Target, a PspA-associated domain-containing protein from the Terrabacteria group (possibly a single domain of it): MIIRLLGQGQFDVSEETVAALNELDAALQAAVDRGDELAFRQALGEMLVLVQERGHRLPDDYLGPSDLVLPPADATVEEVRALLGEEGLIPG

Starting binder, a nanobody (VHH): QLQLQESGPGLVKPSETLSLTCTVSGGSISFVRSAYGWIRQPPGKGLEWIGDIYFAGYTDYNPSLENRVTISVDTSKNQFSLKLSSVTAADTAVYYCARESFPTRDSPASMVRGQGTLVTVSS

The two are predicted to dock like this:
Amino acid sequence: MIIRLLGQGQFDVSEETVAALNELDAALQAAVDRGDELAFRQALGEMLVLVQERGHRLPDDYLGPSDLVLPPADATVEEVRALLGEEGLIPG
Amino acid sequence: QLQLQESGPGLVKPSETLSLTCTVSGGSISFVRSAYGWIRQPPGKGLEWIGDIYFAGYTDYNPSLENRVTISVDTSKNQFSLKLSSVTAADTAVYYCARESFPTRDSPASMVRGQGTLVTVSS
């Protein structure tokens, strides 16, 4: 799976990492739904760190599309709420 | 059904700003699992990604260009734009605007691209 972290580039992540991200995505959705800013910030931060630490950064000249784009660390609950829809950030 | 059309000057002088507009028709600009952006192809070379704009105005740019690139959107006109400052002859290329749709459970990734417009940087 190719995931773009805005301002950081594209990362190739394993299916095992995607499964971990799906659990964090569920926590993120719940935090957004109840307006819990601390839980939101924690879940988003953990997702971004997981991609940064377990992903393999692709070269800057890679032209392949991303499968997913994650919000930046400073995205607000409101910005992410407008993005989520019913599927969350990660389809599946 | 969604269509993209580039517009702007075909000739730009060195050191000036290249400015292009992409008009979206057949649908509205939406950032739900979508991004809008620009790619270019210099004569005789491969495609080069310039950058994209995402939800809430977040942008991501090709690091080799990022100091000179601004991408913006005007949803009231259903348009997004490219500004590339301080151009040189190396910026001569066919410029394409594009909309990228990220995959869902029910749909694969896709891209809609304009026909392209040649911009020549010349004295």

Residues are numbered sequentially along each chain, not by an antibody scheme. At the starting site, the binder's CDR2 covered target R4, L6, G7, V69, P71 and P72, along with helix residues E79 and L83. CDR3 lay against the target's loop at P65 to D67 and its C-terminal tail, which CDR1 also reached. Nothing here was measured: every structure and every outcome was computed.

The modeled complex suggested that Y54F+R105N, versus the starting design, did not change binding. In CDR2, Y54 had hydrogen bonded to target R4 while resting against R4, L6 and V69. Phenylalanine kept the packing but lacked the hydroxyl for the bond. In CDR3, R105 had lain against target P91 and G92; N105 stayed on P91, bonded to the G92 backbone and used its own backbone to bond to E87. Binder Y58 also lost contact with target A75. Gains and losses may have canceled, and the starting design remained the current lead.

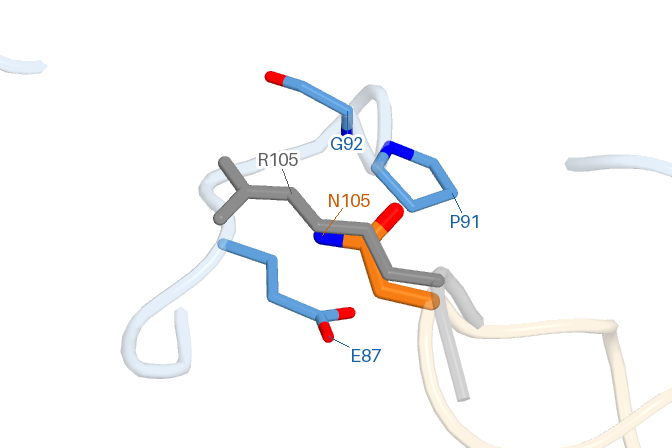
R105N beside target E87, P91 and G92, with the old side chain in gray, the new one in orange and target residues in blue. Throughout, dashed lines are the polar contacts of just the one model drawn; the description keeps to bonds found in a majority of the models.

The Y54F+R105K mutant, modeled in complex with the target, was seemingly no different as a binder from the current lead. F54 again kept its packing without the bond to target R4, while K105 only grazed target P91. With no new bonds to compensate this time, neither the Y54 hydroxyl nor the R105 contacts appeared to contribute much. Neither replacement was kept.

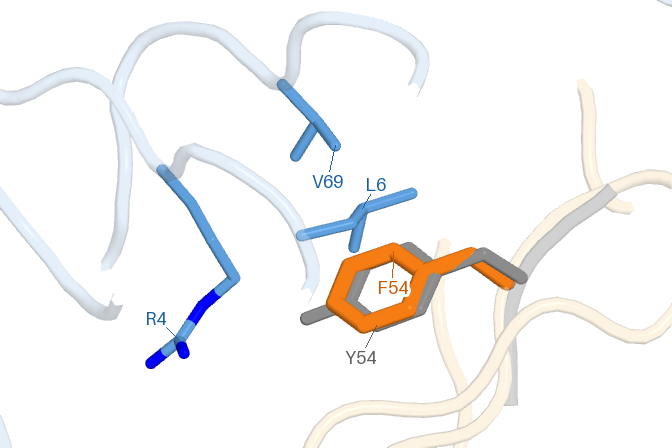
Y54F with target R4, L6 and V69.

E100Q+P103Y: predicted binding improved over the current lead. In CDR3, E100 had touched target P65 and hydrogen bonded to the S66 backbone, whereas Q100 only brushed both. P103 had contacted target D67 alone; Y103 reached M1, D67 and P91 and made a backbone-to-backbone hydrogen bond with D67. Replacing proline frees a backbone NH for such bonding, and glutamine removes a negative charge near an acidic loop. Either could have helped, and both were carried forward.

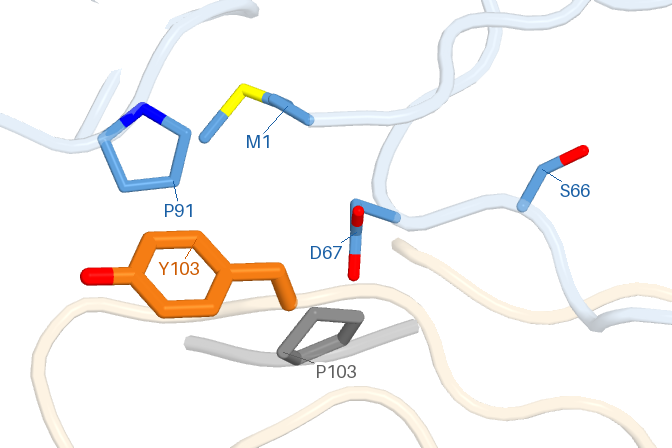
P103Y with target M1, S66, D67 and P91.

Next came F31L+V32I. Relative to the current lead, the predicted affinity was raised. In CDR1, L31 gave up the faint contact that F31 had made with target L83. V32 had had no steady partner, and the slightly larger I32 just reached target A82 and L83. A better nonpolar fit against the helix was possible, but contacts this light did not really explain the gain. Both replacements joined the lead.

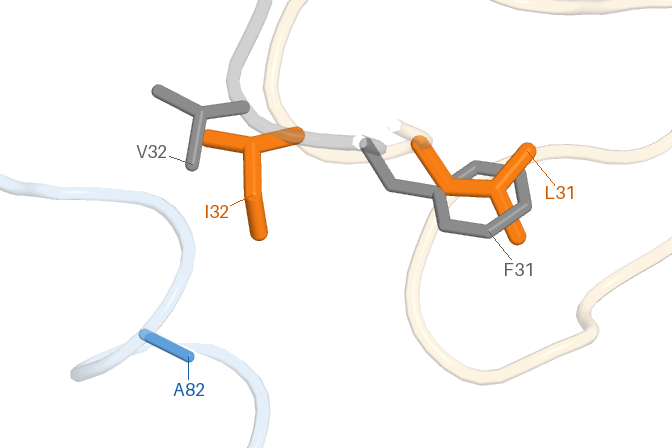
F31L+V32I near target A82.

The modeled complex suggested that Y58W+A109L, versus the current lead, loosened binding greatly. Y58 in CDR2 had sat against target L6, P72 and E79 and hydrogen bonded to E79. Tryptophan spread farther, onto P71, A75 and L83, but lost that bond. In CDR3, A109 had skimmed target S66 and D67, and L109 skimmed only S66; binder F102 also came away from both. Broader contact at position 58 evidently did not make up for the missing bond, the disturbed CDR3, or both. The mutant was dropped.

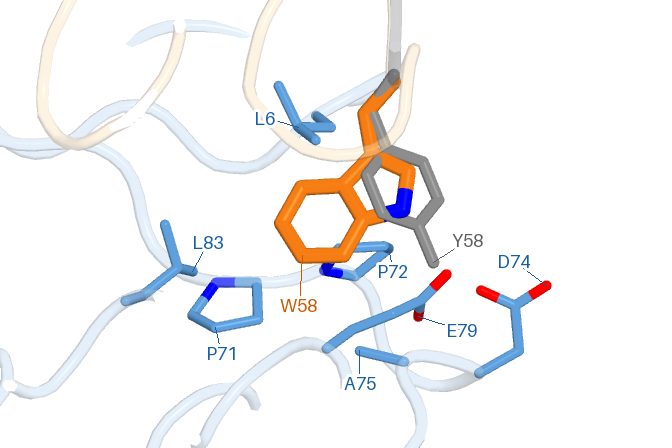
Y58W with target L6, P71, P72, A75, E79 and L83.

The Y103G mutant, modeled on the target, was seemingly a weaker binder than the current lead. Glycine preserved the backbone hydrogen bond with target D67 but had no side chain to lay against D67 and P91. The backbone bond alone therefore seemed insufficient, although glycine's flexibility may also have made CDR3 costlier to hold in place. Y103 stayed.

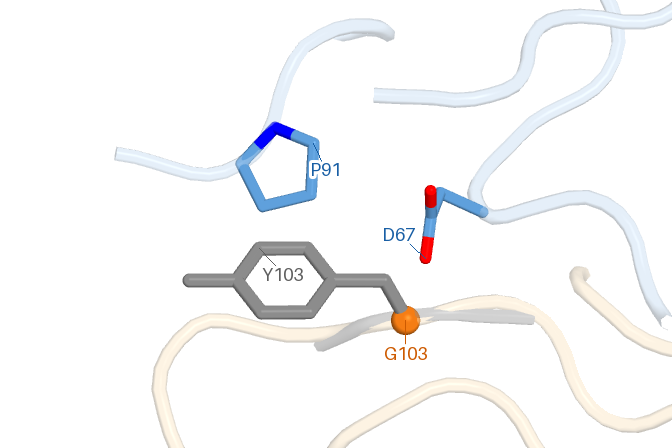
Y103G with target D67 and P91.

F55Y+T104R: predicted binding deteriorated versus the current lead. F55 in CDR2 had rested on the nonpolar target residues P71 and L83, and tyrosine kept these while adding E79. In CDR3, T104 had lightly touched target E87 and P91, and R104 retained only a slight contact with E87, without a salt bridge. Placing a hydroxyl in a nonpolar patch may have been costly, but the two effects could not be separated. Neither replacement was retained.

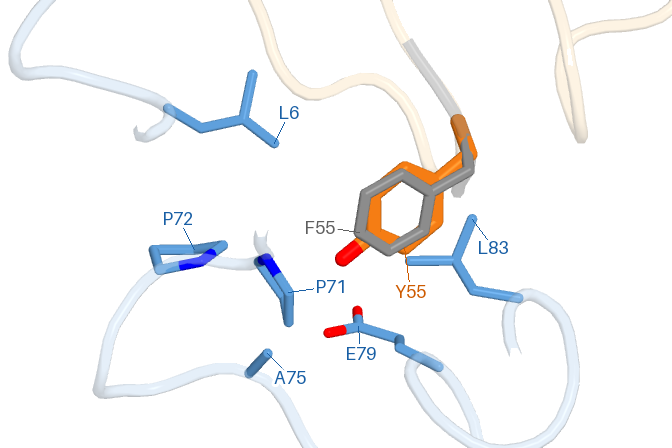
F55Y among target residues including P71, E79 and L83.

The next mutant was Y58L. Relative to the current lead, its computed affinity was lowered. Leucine still met target L6 and P72 but lost both the packing and the hydrogen bond with E79, and a new contact between binder F55 and target V69 did not compensate. This single replacement pointed to the value of tyrosine's reach to E79, consistent with the earlier tryptophan mutant, which also lacked the bond. Y58 was kept.

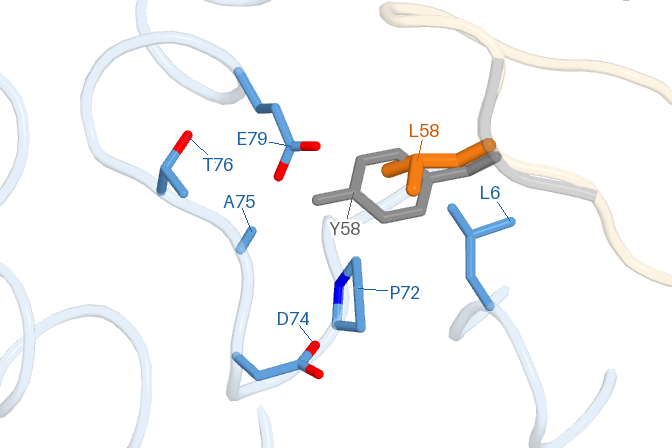
Y58L among target residues including L6, P72 and E79.

The modeled complex suggested that Y103E+A109P, versus the current lead, left binding about the same. E103 kept the backbone bond with target D67 and the contact with P91, but brought its negative charge close to that of D67. P109 settled against D67, which alanine had only grazed. The proline may have offset some repulsion, or position 103 may mainly have needed a side chain long enough to reach P91. The lead was unchanged.

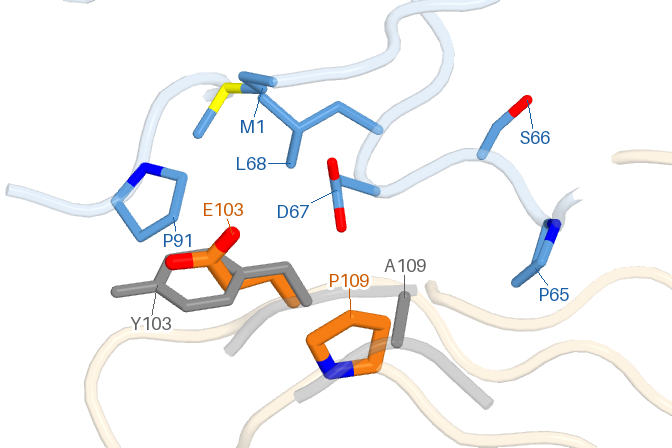
Y103E+A109P with target M1, P65, S66, D67, L68 and P91.

Modeled in complex with the target, the Q100I+F102Y mutant appeared to be a weaker binder than the current lead. In the lead's model, Q100 lay against target P65 and S66 and bonded to the S66 backbone; isoleucine, with no polar group, kept only P65. F102 had run along target S66 through V69, whereas Y102 met only D67 and V69. Although binder Y103 gained target M1, the thinner contact along this stretch may have mattered more. The cost could not be assigned to either replacement, and both were discarded.

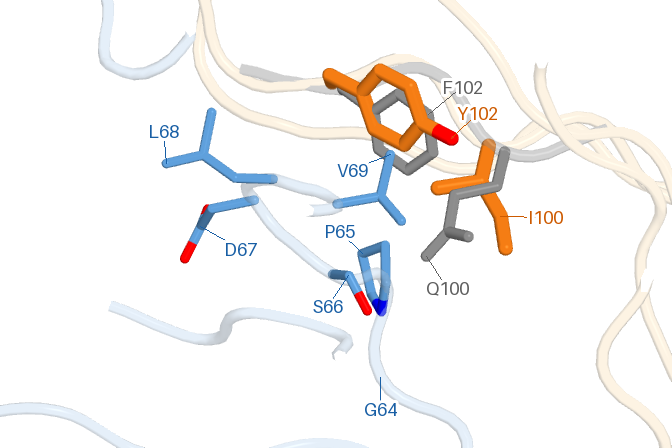
Q100I+F102Y along target G64 to V69.

D60L+F102V: predicted binding deteriorated sharply versus the current lead. Binder D60, in CDR2, had formed a salt bridge with target R4, hydrogen bonded to the G7 backbone and touched L6, while binder F102 had lined target S66 to V69. The mutant could not be placed reliably on the target, so its new contacts were unknown. Leucine can make neither of aspartate's polar interactions, which offered a plausible cause, though the valine may have contributed. The lead stood.

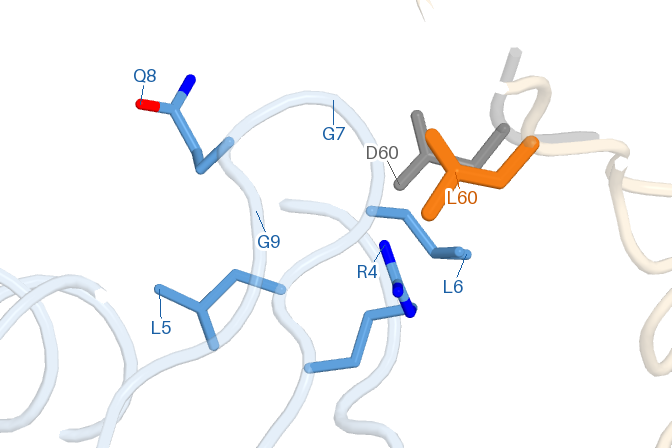
Binder D60L with target R4 to G9.

F102T was then tried alone. Relative to the current lead, the expected affinity was raised. The smaller, polar threonine held target D67 and L68 but gave up S66 and V69. Around it, binder Y103 gained target M1 and L68, and binder R33 gained P91, while binder Q100 lost its packing with P65 and its bond to S66. Removing the bulky ring may have let neighboring residues seat better, outweighing the lost contacts. F102T was carried forward.

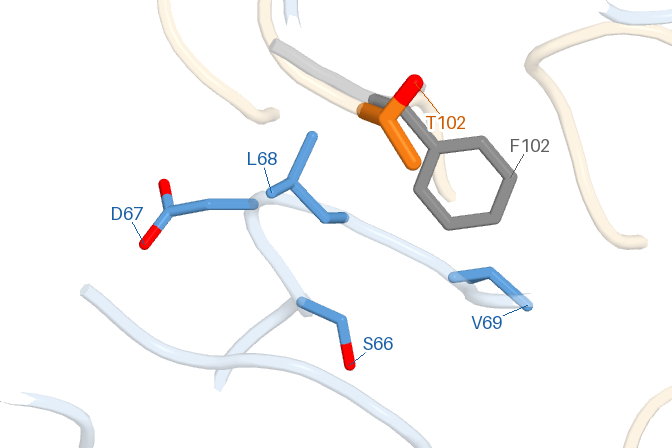
F102T with target S66, D67, L68 and V69.

The modeled complex suggested that D60L+Q100N, versus the current lead, loosened binding severely. L60 still touched target R4, but the salt bridge, the G7 backbone bond and the L6 contact were gone. Framework contacts went too: binder W49 left target R4, and binder P63 left the target's own D60. A new salt bridge from binder R33 to target E87 did not rescue the mutant. Position 100 was only in glancing contact with the target loop before and after, so D60L was the likelier cause, though it was not isolated. Neither replacement was kept.

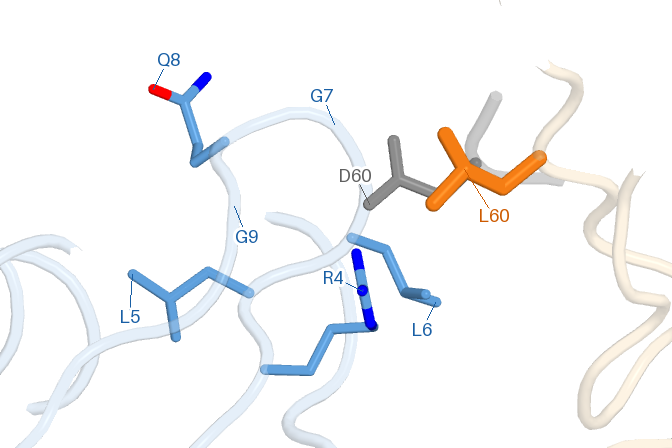
Binder D60L beside target residues including R4, L6 and G7.

The A109P mutant, modeled with the target, was seemingly a weaker binder than the current lead. By now A109 sat against both target P65 and D67, and proline kept only D67. The lost contact, or proline's constraint on the CDR3 backbone, may have been responsible. The same replacement had been part of a neutral pair with Y103E in an earlier lead, so its effect possibly depended on the surrounding loop. Alanine stayed.

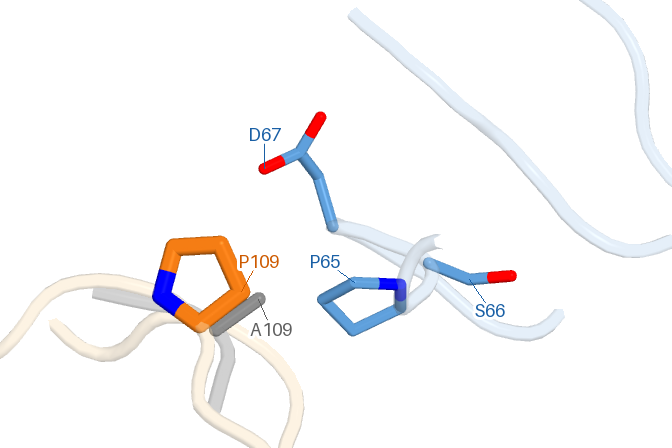
A109P with target P65, S66 and D67.

Y58K+R105Y: computed binding fell far below that of the current lead. Y58 had been holding target L6, P72 and E79, whereas R105 had only skirted E87, P91 and G92. No dependable bound arrangement emerged for the mutant. Lysine could in principle pair with E79, but it lacks the flat ring that covered L6 and P72. Losing Y58 seemed the likelier cause, since earlier mutants had tolerated changes at position 105. The pair was rejected.

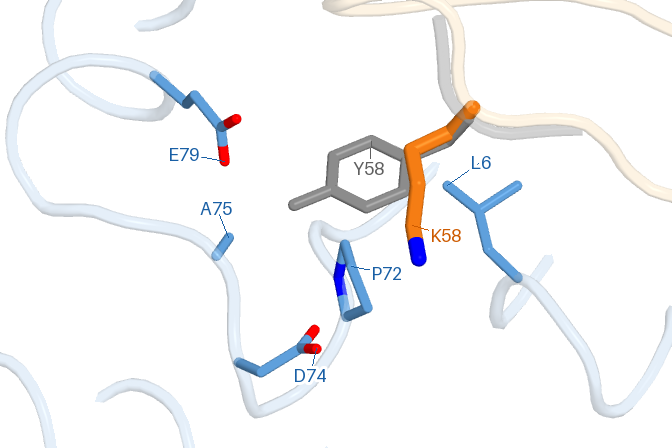
Y58K, laid onto the earlier design's pose, with target L6, P72, D74, A75 and E79.

Next came Y58A+D60M. Relative to the current lead, the predicted affinity was greatly lowered. Alanine was too short to replace the tyrosine's packing and its bond to target E79, and uncharged methionine could not reproduce the aspartate's salt bridge with target R4 or be expected to keep its bond to G7. The model gave no trustworthy placement, so this explanation rested on the old contacts and on chemistry. Neither replacement was adopted.

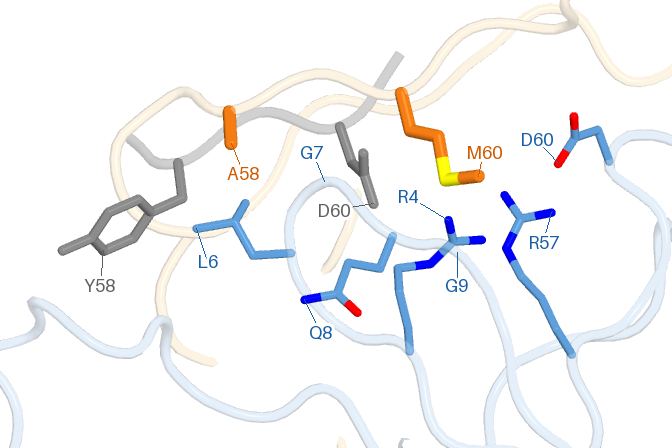
Binder Y58A+D60M with target R4, L6, G7, Q8, G9, R57 and the target's own D60.

The best design overall was F31L+V32I+E100Q+F102T+P103Y, predicted to bind far better than the starting nanobody, with a confidently modeled interface.

Final sequence: QLQLQESGPGLVKPSETLSLTCTVSGGSISLIRSAYGWIRQPPGKGLEWIGDIYFAGYTDYNPSLENRVTISVDTSKNQFSLKLSSVTAADTAVYYCARQSTYTRDSPASMVRGQGTLVTVSS

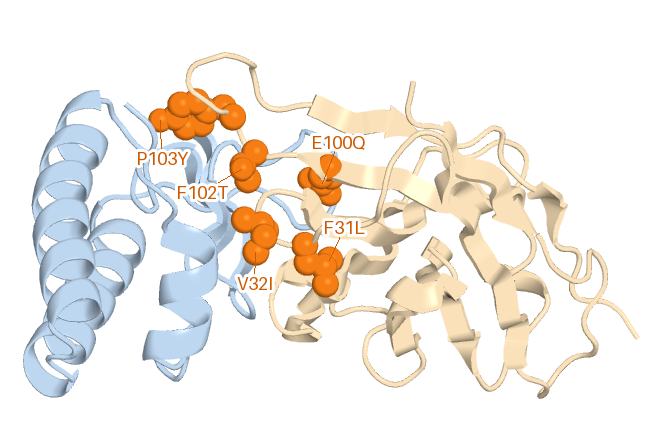
The whole final complex, with the target in pale blue, the binder in pale orange and the side chains that differ from the start as orange spheres.

The predictions favored a binder anchored through CDR2. Position 58 was best as tyrosine, with its ring on target L6 and P72 and a hydrogen bond to E79. Position 60 was best as aspartate, pairing with target R4 and the G7 backbone. Aromatic rings at binder positions 54 and 55 covered target L6, V69, P71 and L83, with the hydroxyl at 54 apparently dispensable. Framework L47 and W49 added contact with target L63.

In CDR3, the models preferred a small threonine at 102, against target D67 and L68, and alanine at 109. At 103 they favored a residue such as tyrosine, offering both a backbone bond to target D67 and a side chain reaching P91. Neutral Q100 and aliphatic L31 and I32 belonged to the favored design, although each arrived in a paired change.

The predictions argued most strongly against mutants that replaced binder Y58 or D60, and also against glycine at 103 and proline at 109 in the final loop. Wider contact was not enough by itself: the favored binder preserved the polar anchors of CDR2 while letting CDR3 settle around target D67.